# Designing a nanobody against a Bro-N domain protein

The target is a Bro-N domain-containing protein from Enterobacterales, possibly just one domain of it: MAALSIQPISFSFRETHDIRIHLINAEPWFCLKDVCEVLTVDRTSRLLRELDRKGWANCHTSTEGGEQQLVYVNEPNLYRIIFRSNKPEAKQFQNWVFDDVLPTIK

The starting nanobody is: QVQLQESGGGLVQAGGSLRLSCAASGTSVEDNLMGWYRQAPGKEREFVATINPGDLTLYADSVKGRFTISRDNAKNTVYLQMNSLKPEDTAVYYCAVMDADRDFTTYWGQGTQVTVSS

The two are predicted to dock like this:
């Protein structure tokens, strides 16, 4: 029985985007790539310099191309990303996190 | 230009220890996500350990309790302390950085061979 990394949980946002979530110390960490696709974030390097560095992690993610390490952000950093977005989807995404994701994980 | 140079590999008997080093230039080990990966002959590259800017460490289950990732920000260097080595730890070990300033591009070192004899 090989010791394998826990796979992320995938949640569907509006049936148009899947958001991968890892639980680290019982807290949700969100796949940054998936969040940026929802919010159409193009300049991620500038955004990341404004986030809390402690709220980044590399997590195992199984993809069709094999195992990869992807960047995940914790809940406070997710809200920082959302609050900086002027996209209409940002409010809907925030509500989805509060209404659908967090209750399911608890 | 991001460069990662691993060192410290070698031949060791089962039960032994090695310490790998990864000296970085063109990127910051303090500000970026750093990791160690390994690839045995005929196998896919697999995750070993990562450390984030906040010192959160994550380990593959196969090495947990035996390996420790750490860094020295002043030397811009990441380490992997490998204890209680087993023949199945035999692989080329690679250091990696996921550089946030370069759109999360992963840069890899050249690798250092670790061979554990029984």
């Amino acid at each position: 029985m090989a010791a394998l990394s826990i796979q992320p949980i995938s949640f569907s946002f509006r049936e148009t985007h899947d958001i991968r979530i890892h639980l680290i110390n019982a807290e949700p960490w969100f796949c940054l790539k998936d969040v940026c696709e929802v919010l159409t974030v193009d300049r991620t390097s500038r955004l990341l310099r404004e986030l809390d560095r402690k709220g980044w992690a590399n997590c195992h993610t199984s993809t069709e191309g094999g195992e990869q390490q992807l960047v995940y952000v914790n809940e406070p950093n997710l809200y920082r990303i959302i609050f900086r977005s002027n996209k209409p989807e940002a409010k809907q995404f925030q509500n989805w996190v509060f209404d659908d994701v967090l209750p399911t994980i608890k | 230009q991001v460069q990662l140079q691993e060192s410290g590999g070698g031949l060791v008997q089962a039960g032994g220890s090695l310490r790998l080093s990864c000296a970085a230039s063109g990127t910051s080990v303090e500000d970026n996500l750093m990791g160690w990966y390994r690839q045995a002959p005929g196998k896919e590259r697999e995750f070993v350990a990562t450390i984030n800017p906040g010192d959160l460490t994550l380990y593959a289950d196969s090495v947990k309790g035996r390996f420790t990732i750490s860094r020295d920000n002043a030397k811009n260097t990441v380490y992997l302390q490998m204890n209680s080595l087993k023949p199945e730890d035999t692989a080329v070990y690679y250091c990696a950085v996921m550089d946030a300033d370069r759109d999360f591009t992963t840069y890899w070192g050249q690798g250092t061979q670790v061979t554990v004899s029984s």

The site centres on the target's strand residues Ile24, Trp29, Trp56 through His60, Gln69 and Val71, along with loop residues including Arg43, Thr44, Arg53 and Lys54. Residues are numbered sequentially along each chain, not by an antibody scheme.

All structures and outcomes here come from a structure prediction model, and none is measured at the bench. Each round mutates the parent sequence, the best nanobody so far, and is compared with it.

## Round 1

Problem: What happens on changing leucine 56 to arginine in CDR2 and aspartate 101 to asparagine in CDR3?

Solution: Predicted affinity falls sharply. Leu56 packs against target Ile24 and Trp29, while Asp101 has no consistent partner. The variant cannot be placed reliably. A charge may suit that hydrophobic patch poorly, but either mutation could be responsible.

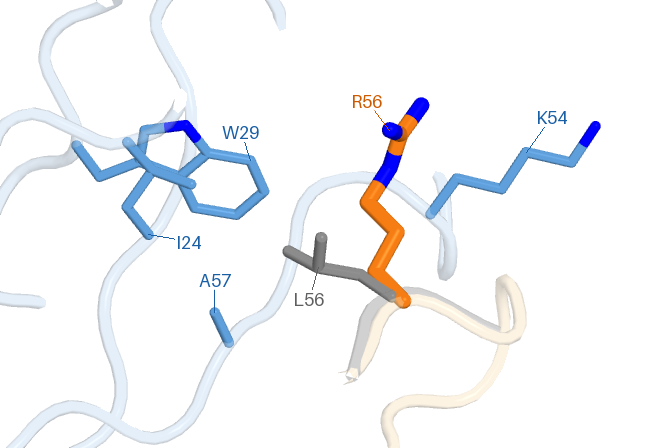
Leucine 56 to arginine, overlaid on the parent's pose near target Ile24 and Trp29, with the old side chain gray, the new one orange and target residues blue. These views use one predicted model apiece and draw its polar contacts as dashes; only those that persist from model to model count as bonds in the text.

## Round 2

Problem: How does methionine 98 to leucine, in CDR3, fare?

Solution: It is predicted to be advantageous, and joins the parent sequence. Met98 touches target Asn58 and Val71. Leu98 keeps only Val71, while the nanobody's Asp103 picks up target Thr44. The shorter, branched side chain may let the loop settle more comfortably.

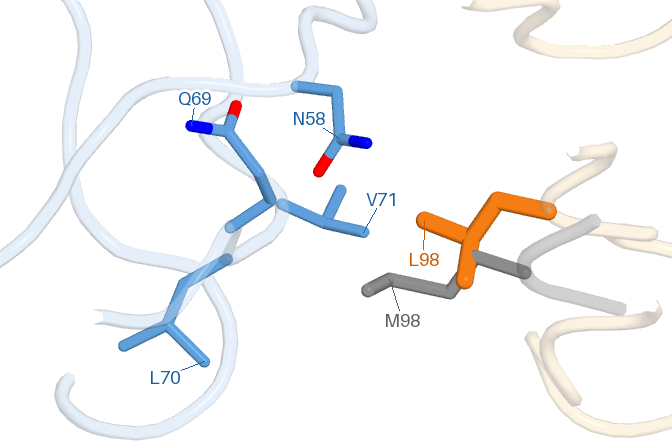
Methionine 98 to leucine beside target Asn58 and Val71.

## Round 3

Problem: What about aspartate 31 to lysine in CDR1, with leucine 58 to lysine in CDR2?

Solution: The pair is predicted to be very damaging. In the parent, Asp31's backbone hydrogen-bonds to target Arg53, and Leu58 rests on target Ile24. No dependable pose remains. Both lysines are plausible culprits, one near a positive charge and the other against a nonpolar side chain.

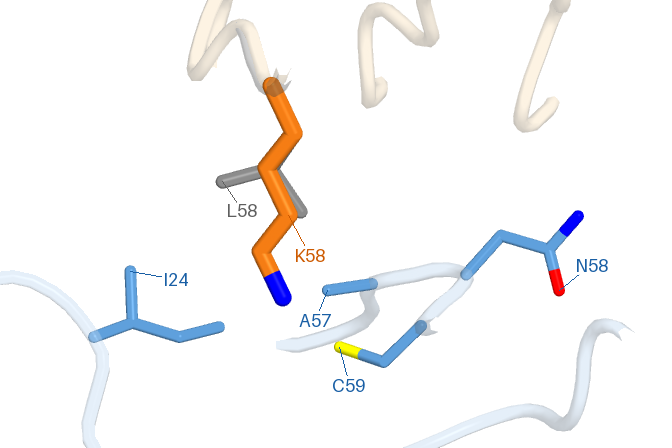
Leucine 58 to lysine, overlaid on the parent's pose near target Ile24 and Cys59.

## Round 4

Problem: What does aspartate 31 to histidine do by itself?

Solution: Predicted affinity falls steeply, and the binding mode becomes uncertain. Histidine could in principle make the same backbone bond to target Arg53, so that contact does not explain the loss. Aspartate's negative charge or its influence on loop shape may matter.

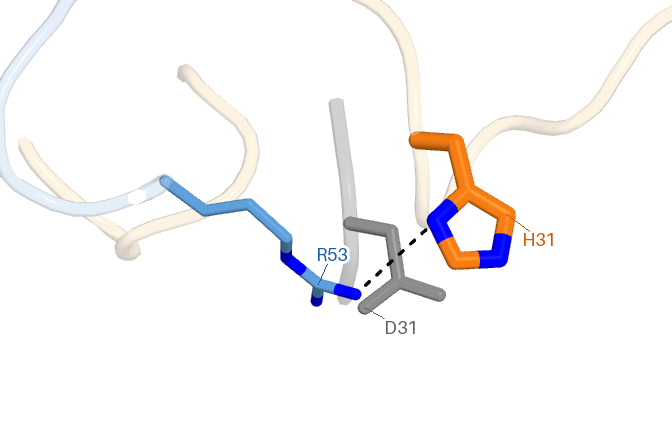
Aspartate 31 to histidine beside target Arg53.

## Round 5

Problem: Within CDR2, what follows from glycine 54 to arginine plus leucine 58 to alanine?

Solution: Heavy damage is predicted. Gly54 grazes target Lys54 and Leu58 covers target Ile24, but the variant has no convincing pose. Arginine brings like charges together and alanine removes hydrophobic surface, so either could hurt.

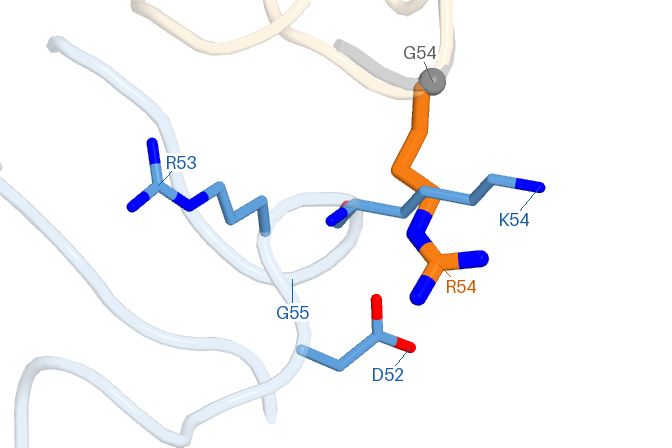
Glycine 54 to arginine, overlaid on the parent's pose near target Arg53 and Lys54.

## Round 6

Problem: How does CDR1 respond to leucine 33 to methionine?

Solution: Predicted affinity falls. Leu33 lies across target Trp56, Ala57 and Asn58, and Met33 loses the tryptophan. The nanobody's Leu98 moves from target Val71 to Trp56, its Phe104 trades target Leu32 for Ser45, and its Asp103 leaves target Thr44. Leucine's branched shape seems to help hold this packing in place.

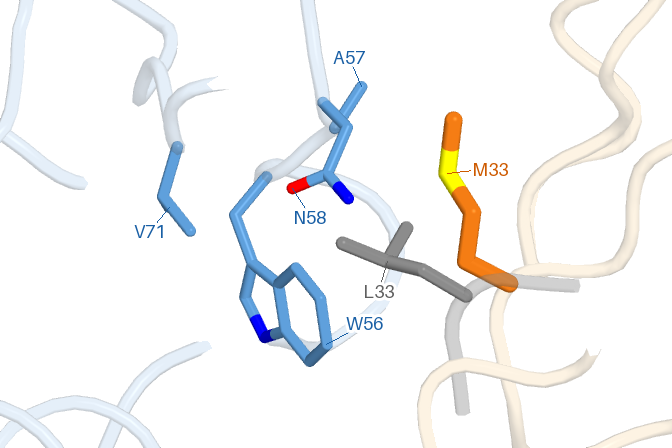
Leucine 33 to methionine beside target Trp56, Ala57 and Asn58.

## Round 7

Problem: What comes of leucine 56 to tyrosine together with leucine 58 to arginine?

Solution: A large loss of affinity is predicted. Both leucines pack on target Ile24, with Leu56 also reaching target Trp29, and without them the nanobody finds no clear position. Larger, more polar residues may fit this patch badly.

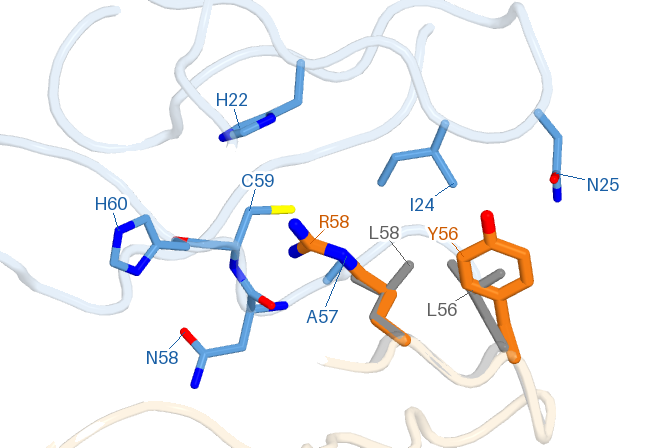
Leucine 56 to tyrosine and leucine 58 to arginine, overlaid on the parent's pose near target Ile24 and Cys59.

## Round 8

Problem: And asparagine 52 to threonine, in CDR2, with leucine 58 to lysine?

Solution: This is predicted to be severely damaging, with no trustworthy pose. Asn52 hydrogen-bonds to the target backbone at Lys54 and Trp56, which the shorter threonine may not reach. Leu58's packing on target Ile24 is also at stake, so the cause is ambiguous.

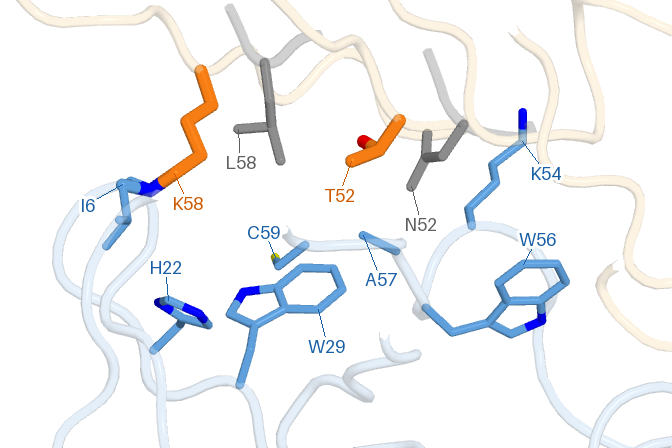
Asparagine 52 to threonine and leucine 58 to lysine near target Trp29, Lys54 and Trp56.

## Round 9

Problem: What is the effect of asparagine 52 to glutamate alone?

Solution: Predicted affinity plunges, and the complex is no longer well defined. Asparagine's amide can both donate and accept hydrogen bonds. Glutamate is longer and normally only accepts, so it probably cannot reproduce the bonds to the backbone of target Lys54 and Trp56.

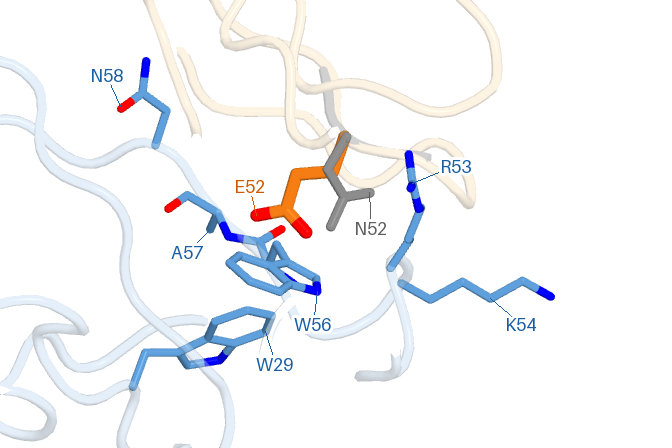
Asparagine 52 to glutamate, overlaid on the parent's pose near target Lys54 and Trp56.

## Round 10

Problem: Where does threonine 50 to isoleucine, in CDR2, lead?

Solution: It is predicted to be highly damaging, leaving the placement unresolved. Thr50 only brushes target Asn58, which does little to explain the result. Extra bulk or the missing hydroxyl may disturb its surroundings.

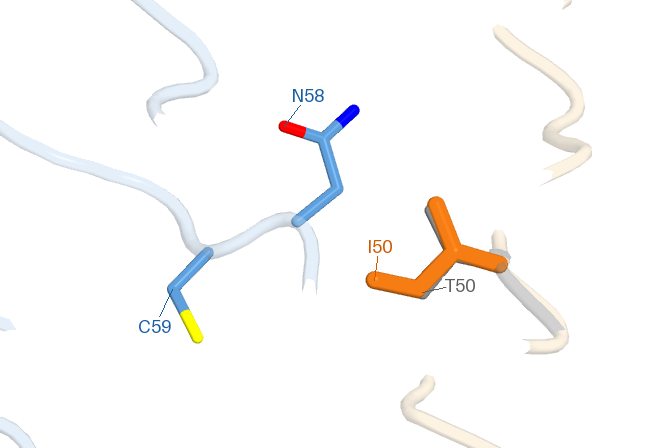
Threonine 50 to isoleucine, overlaid on the parent's pose near target Asn58 and Cys59.

## Round 11

Problem: What happens with alanine 100 to leucine in CDR3?

Solution: Predicted affinity rises, and the mutation is carried forward. Ala100 just skims target Arg49 and Arg53, whereas Leu100 packs against target Arg53 and Trp56. It likely fills a gap between the tryptophan ring and the nonpolar stem of the arginine.

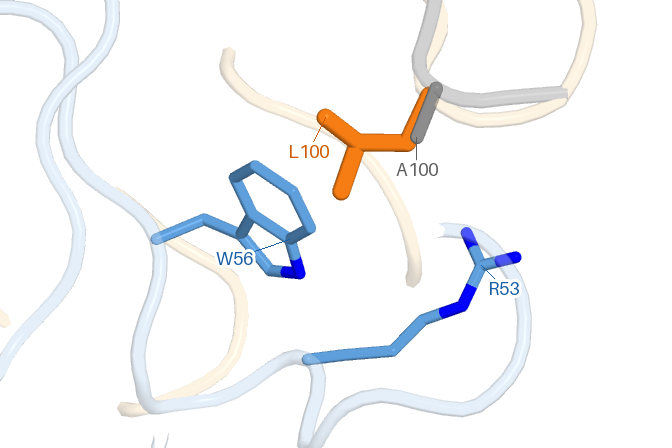
Alanine 100 to leucine beside target Arg53 and Trp56.

## Round 12

Problem: How about leucine 33 to glutamine, with phenylalanine 104 to isoleucine in CDR3?

Solution: The combination is predicted to be damaging. Gln33 keeps target Ala57 and hydrogen-bonds to the backbone of target Asn58, but loses target Trp56. Phe104 packs on target Leu32, Arg43, Leu48, Trp56 and Val71, and its backbone bonds to Arg43. Ile104 instead meets target Ser45, Leu48 and Arg49 as the nanobody shifts. Losing two contacts with the tryptophan may outweigh the new hydrogen bond.

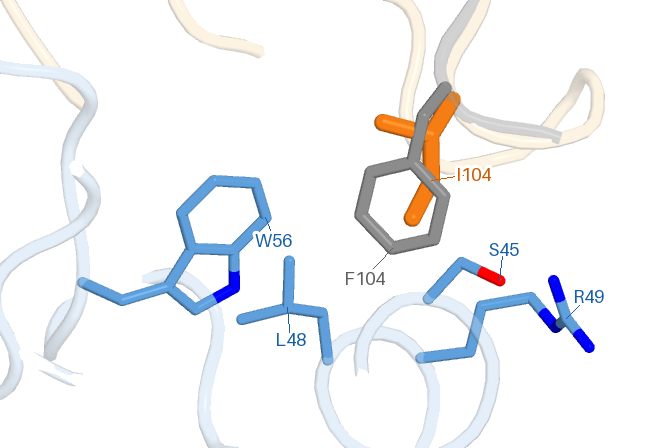
Phenylalanine 104 to isoleucine near target Ser45, Leu48 and Arg49, with the parent overlaid on the variant's pose.

## Round 13

Problem: What results from asparagine 32 to aspartate in CDR1, plus asparagine 52 to tyrosine?

Solution: Predicted affinity drops a long way, and no reliable pose emerges. Asn32 lightly touches target Arg53, while Asn52 bonds to the backbone of target Lys54 and Trp56. Replacing that small amide with a ring is the likelier cause, though the aspartate is not tested alone.

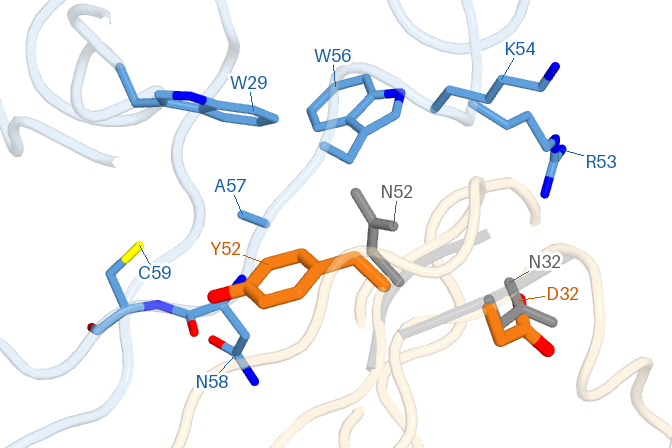
Asparagine 52 to tyrosine and asparagine 32 to aspartate, overlaid on the parent's pose near target Arg53, Lys54 and Trp56.

## Round 14

Problem: How do leucine 56 to isoleucine and leucine 58 to arginine fare together?

Solution: They are predicted to be strongly damaging. The nanobody adopts a different pose, giving up the leucines' contacts with target Ile24 and Trp29. Ile56 merely grazes target Arg53, while Arg58 packs on target Asn58 and bonds to its backbone. These contacts appear to be a poor exchange for the hydrophobic patch.

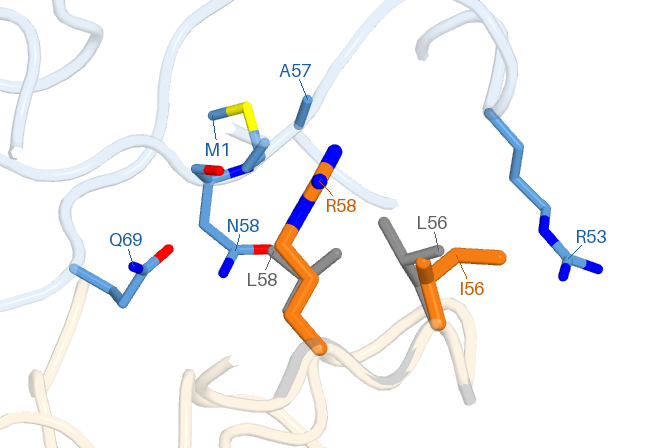
Leucine 58 to arginine and leucine 56 to isoleucine near target Arg53 and Asn58, with the parent overlaid on the variant's pose.

## Round 15

Problem: What does threonine 105 to leucine do in CDR3?

Solution: It is predicted to be tolerated, with essentially no change, and the parent sequence stays. Neither residue makes lasting contact with the target, so the added hydrophobic surface probably has nothing to pack against.

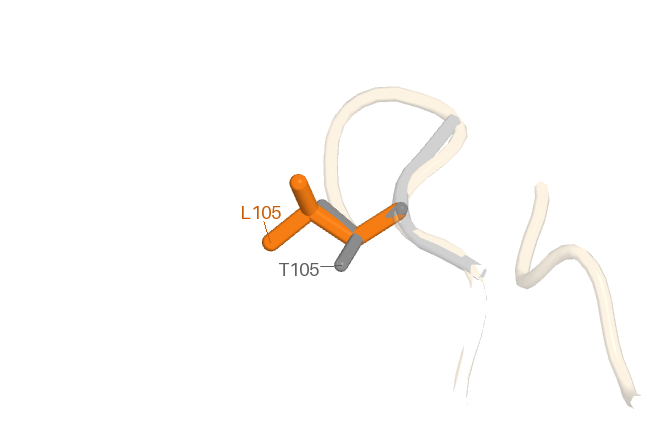
Threonine 105 to leucine, with no target residue close enough to draw.

## Round 16

Problem: What about proline 53 to valine in CDR2, with phenylalanine 104 to leucine?

Solution: The pair is predicted to be advantageous, and both enter the parent sequence. Val53 keeps proline's contact with target Arg53 and adds target Lys54. Leu104 retains packing on target Arg43 and Trp56, but drops phenylalanine's other contacts. The nanobody's Asn32 gains a hydrogen bond to target Arg53. A closer fit around that arginine may explain the gain, though neither mutation can be credited alone.

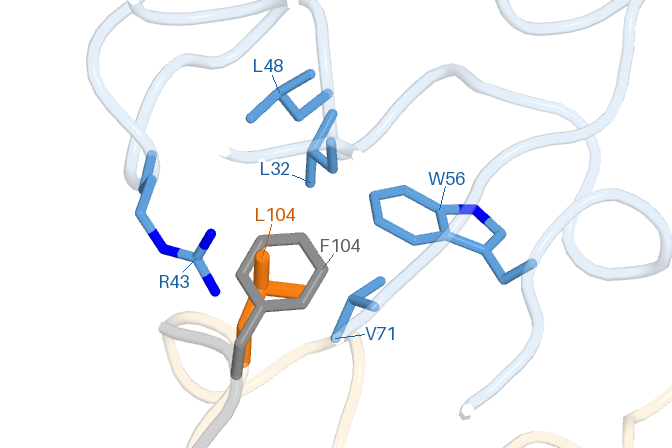
Phenylalanine 104 to leucine near target Leu32, Arg43 and Trp56.

## Round 17

Problem: What follows from leucine 100 to proline?

Solution: Predicted affinity falls heavily. Pro100 keeps target Trp56 but loses target Arg53. The nanobody's Asp103 also leaves target Thr44, while its Leu104 gains target Leu48. Proline probably reaches too little of the gap, and may constrain the loop too.

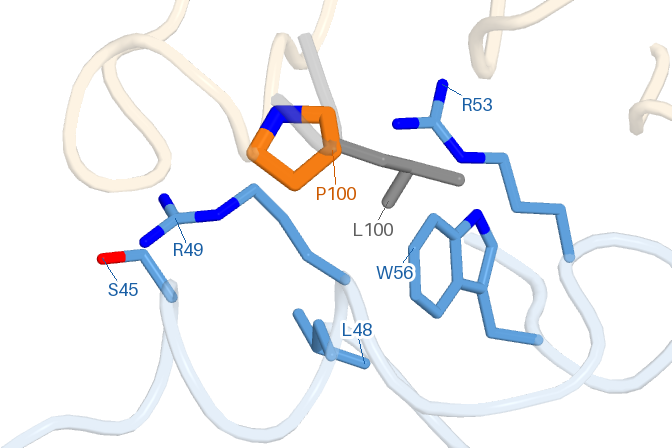
Leucine 100 to proline near target Arg53 and Trp56.

## Round 18

Problem: What is the effect of leucine 100 to glycine?

Solution: This is predicted to be very damaging. Leucine's packing on target Arg53 and Trp56 fades to faint contact, and the pose shifts. Together with alanine and proline, glycine suggests that this position needs a sizeable nonpolar side chain.

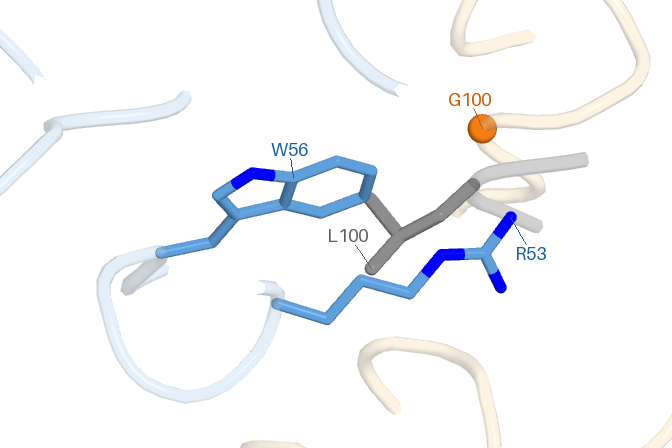
Leucine 100 to glycine beside target Arg53 and Trp56.

## What this target wants

The best design comes from round 16: QVQLQESGGGLVQAGGSLRLSCAASGTSVEDNLMGWYRQAPGKEREFVATINVGDLTLYADSVKGRFTISRDNAKNTVYLQMNSLKPEDTAVYYCAVLDLDRDLTTYWGQGTQVTVSS

It combines proline 53 to valine, methionine 98 to leucine, alanine 100 to leucine and phenylalanine 104 to leucine. Its predicted binding is far better than the starting nanobody's, and its interface is modelled with confidence.

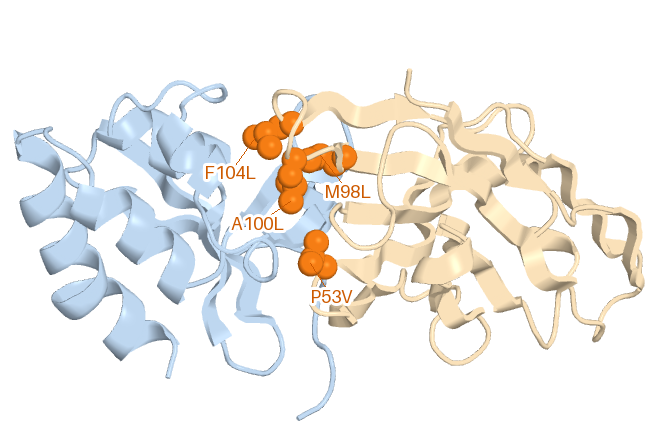
The final complex, with the target pale blue, the nanobody pale orange and side chains that differ from the start as orange spheres.

The predictions favor surrounding target Trp56 with leucines at nanobody positions 33, 100 and 104, with leucine also preferred over methionine at 98. Target Arg53 takes both nonpolar and polar partners: packing from the nanobody's Val53 and Leu100, hydrogen bonds from Asn32 and the Asp31 backbone, and a salt bridge from Asp101.

In CDR2, they favor Asn52 for bonding to the target backbone, and Leu56 and Leu58 for covering the patch around target Ile24, although neither leucine is mutated alone.

The changes to avoid, by these predictions, are replacing the nanobody's Asp31 or Asn52, putting isoleucine at 50 and shrinking the side chain at 100. Lysine or arginine in CDR2 also warrants caution, since every variant that adds one, always alongside another mutation, is predicted to bind far worse.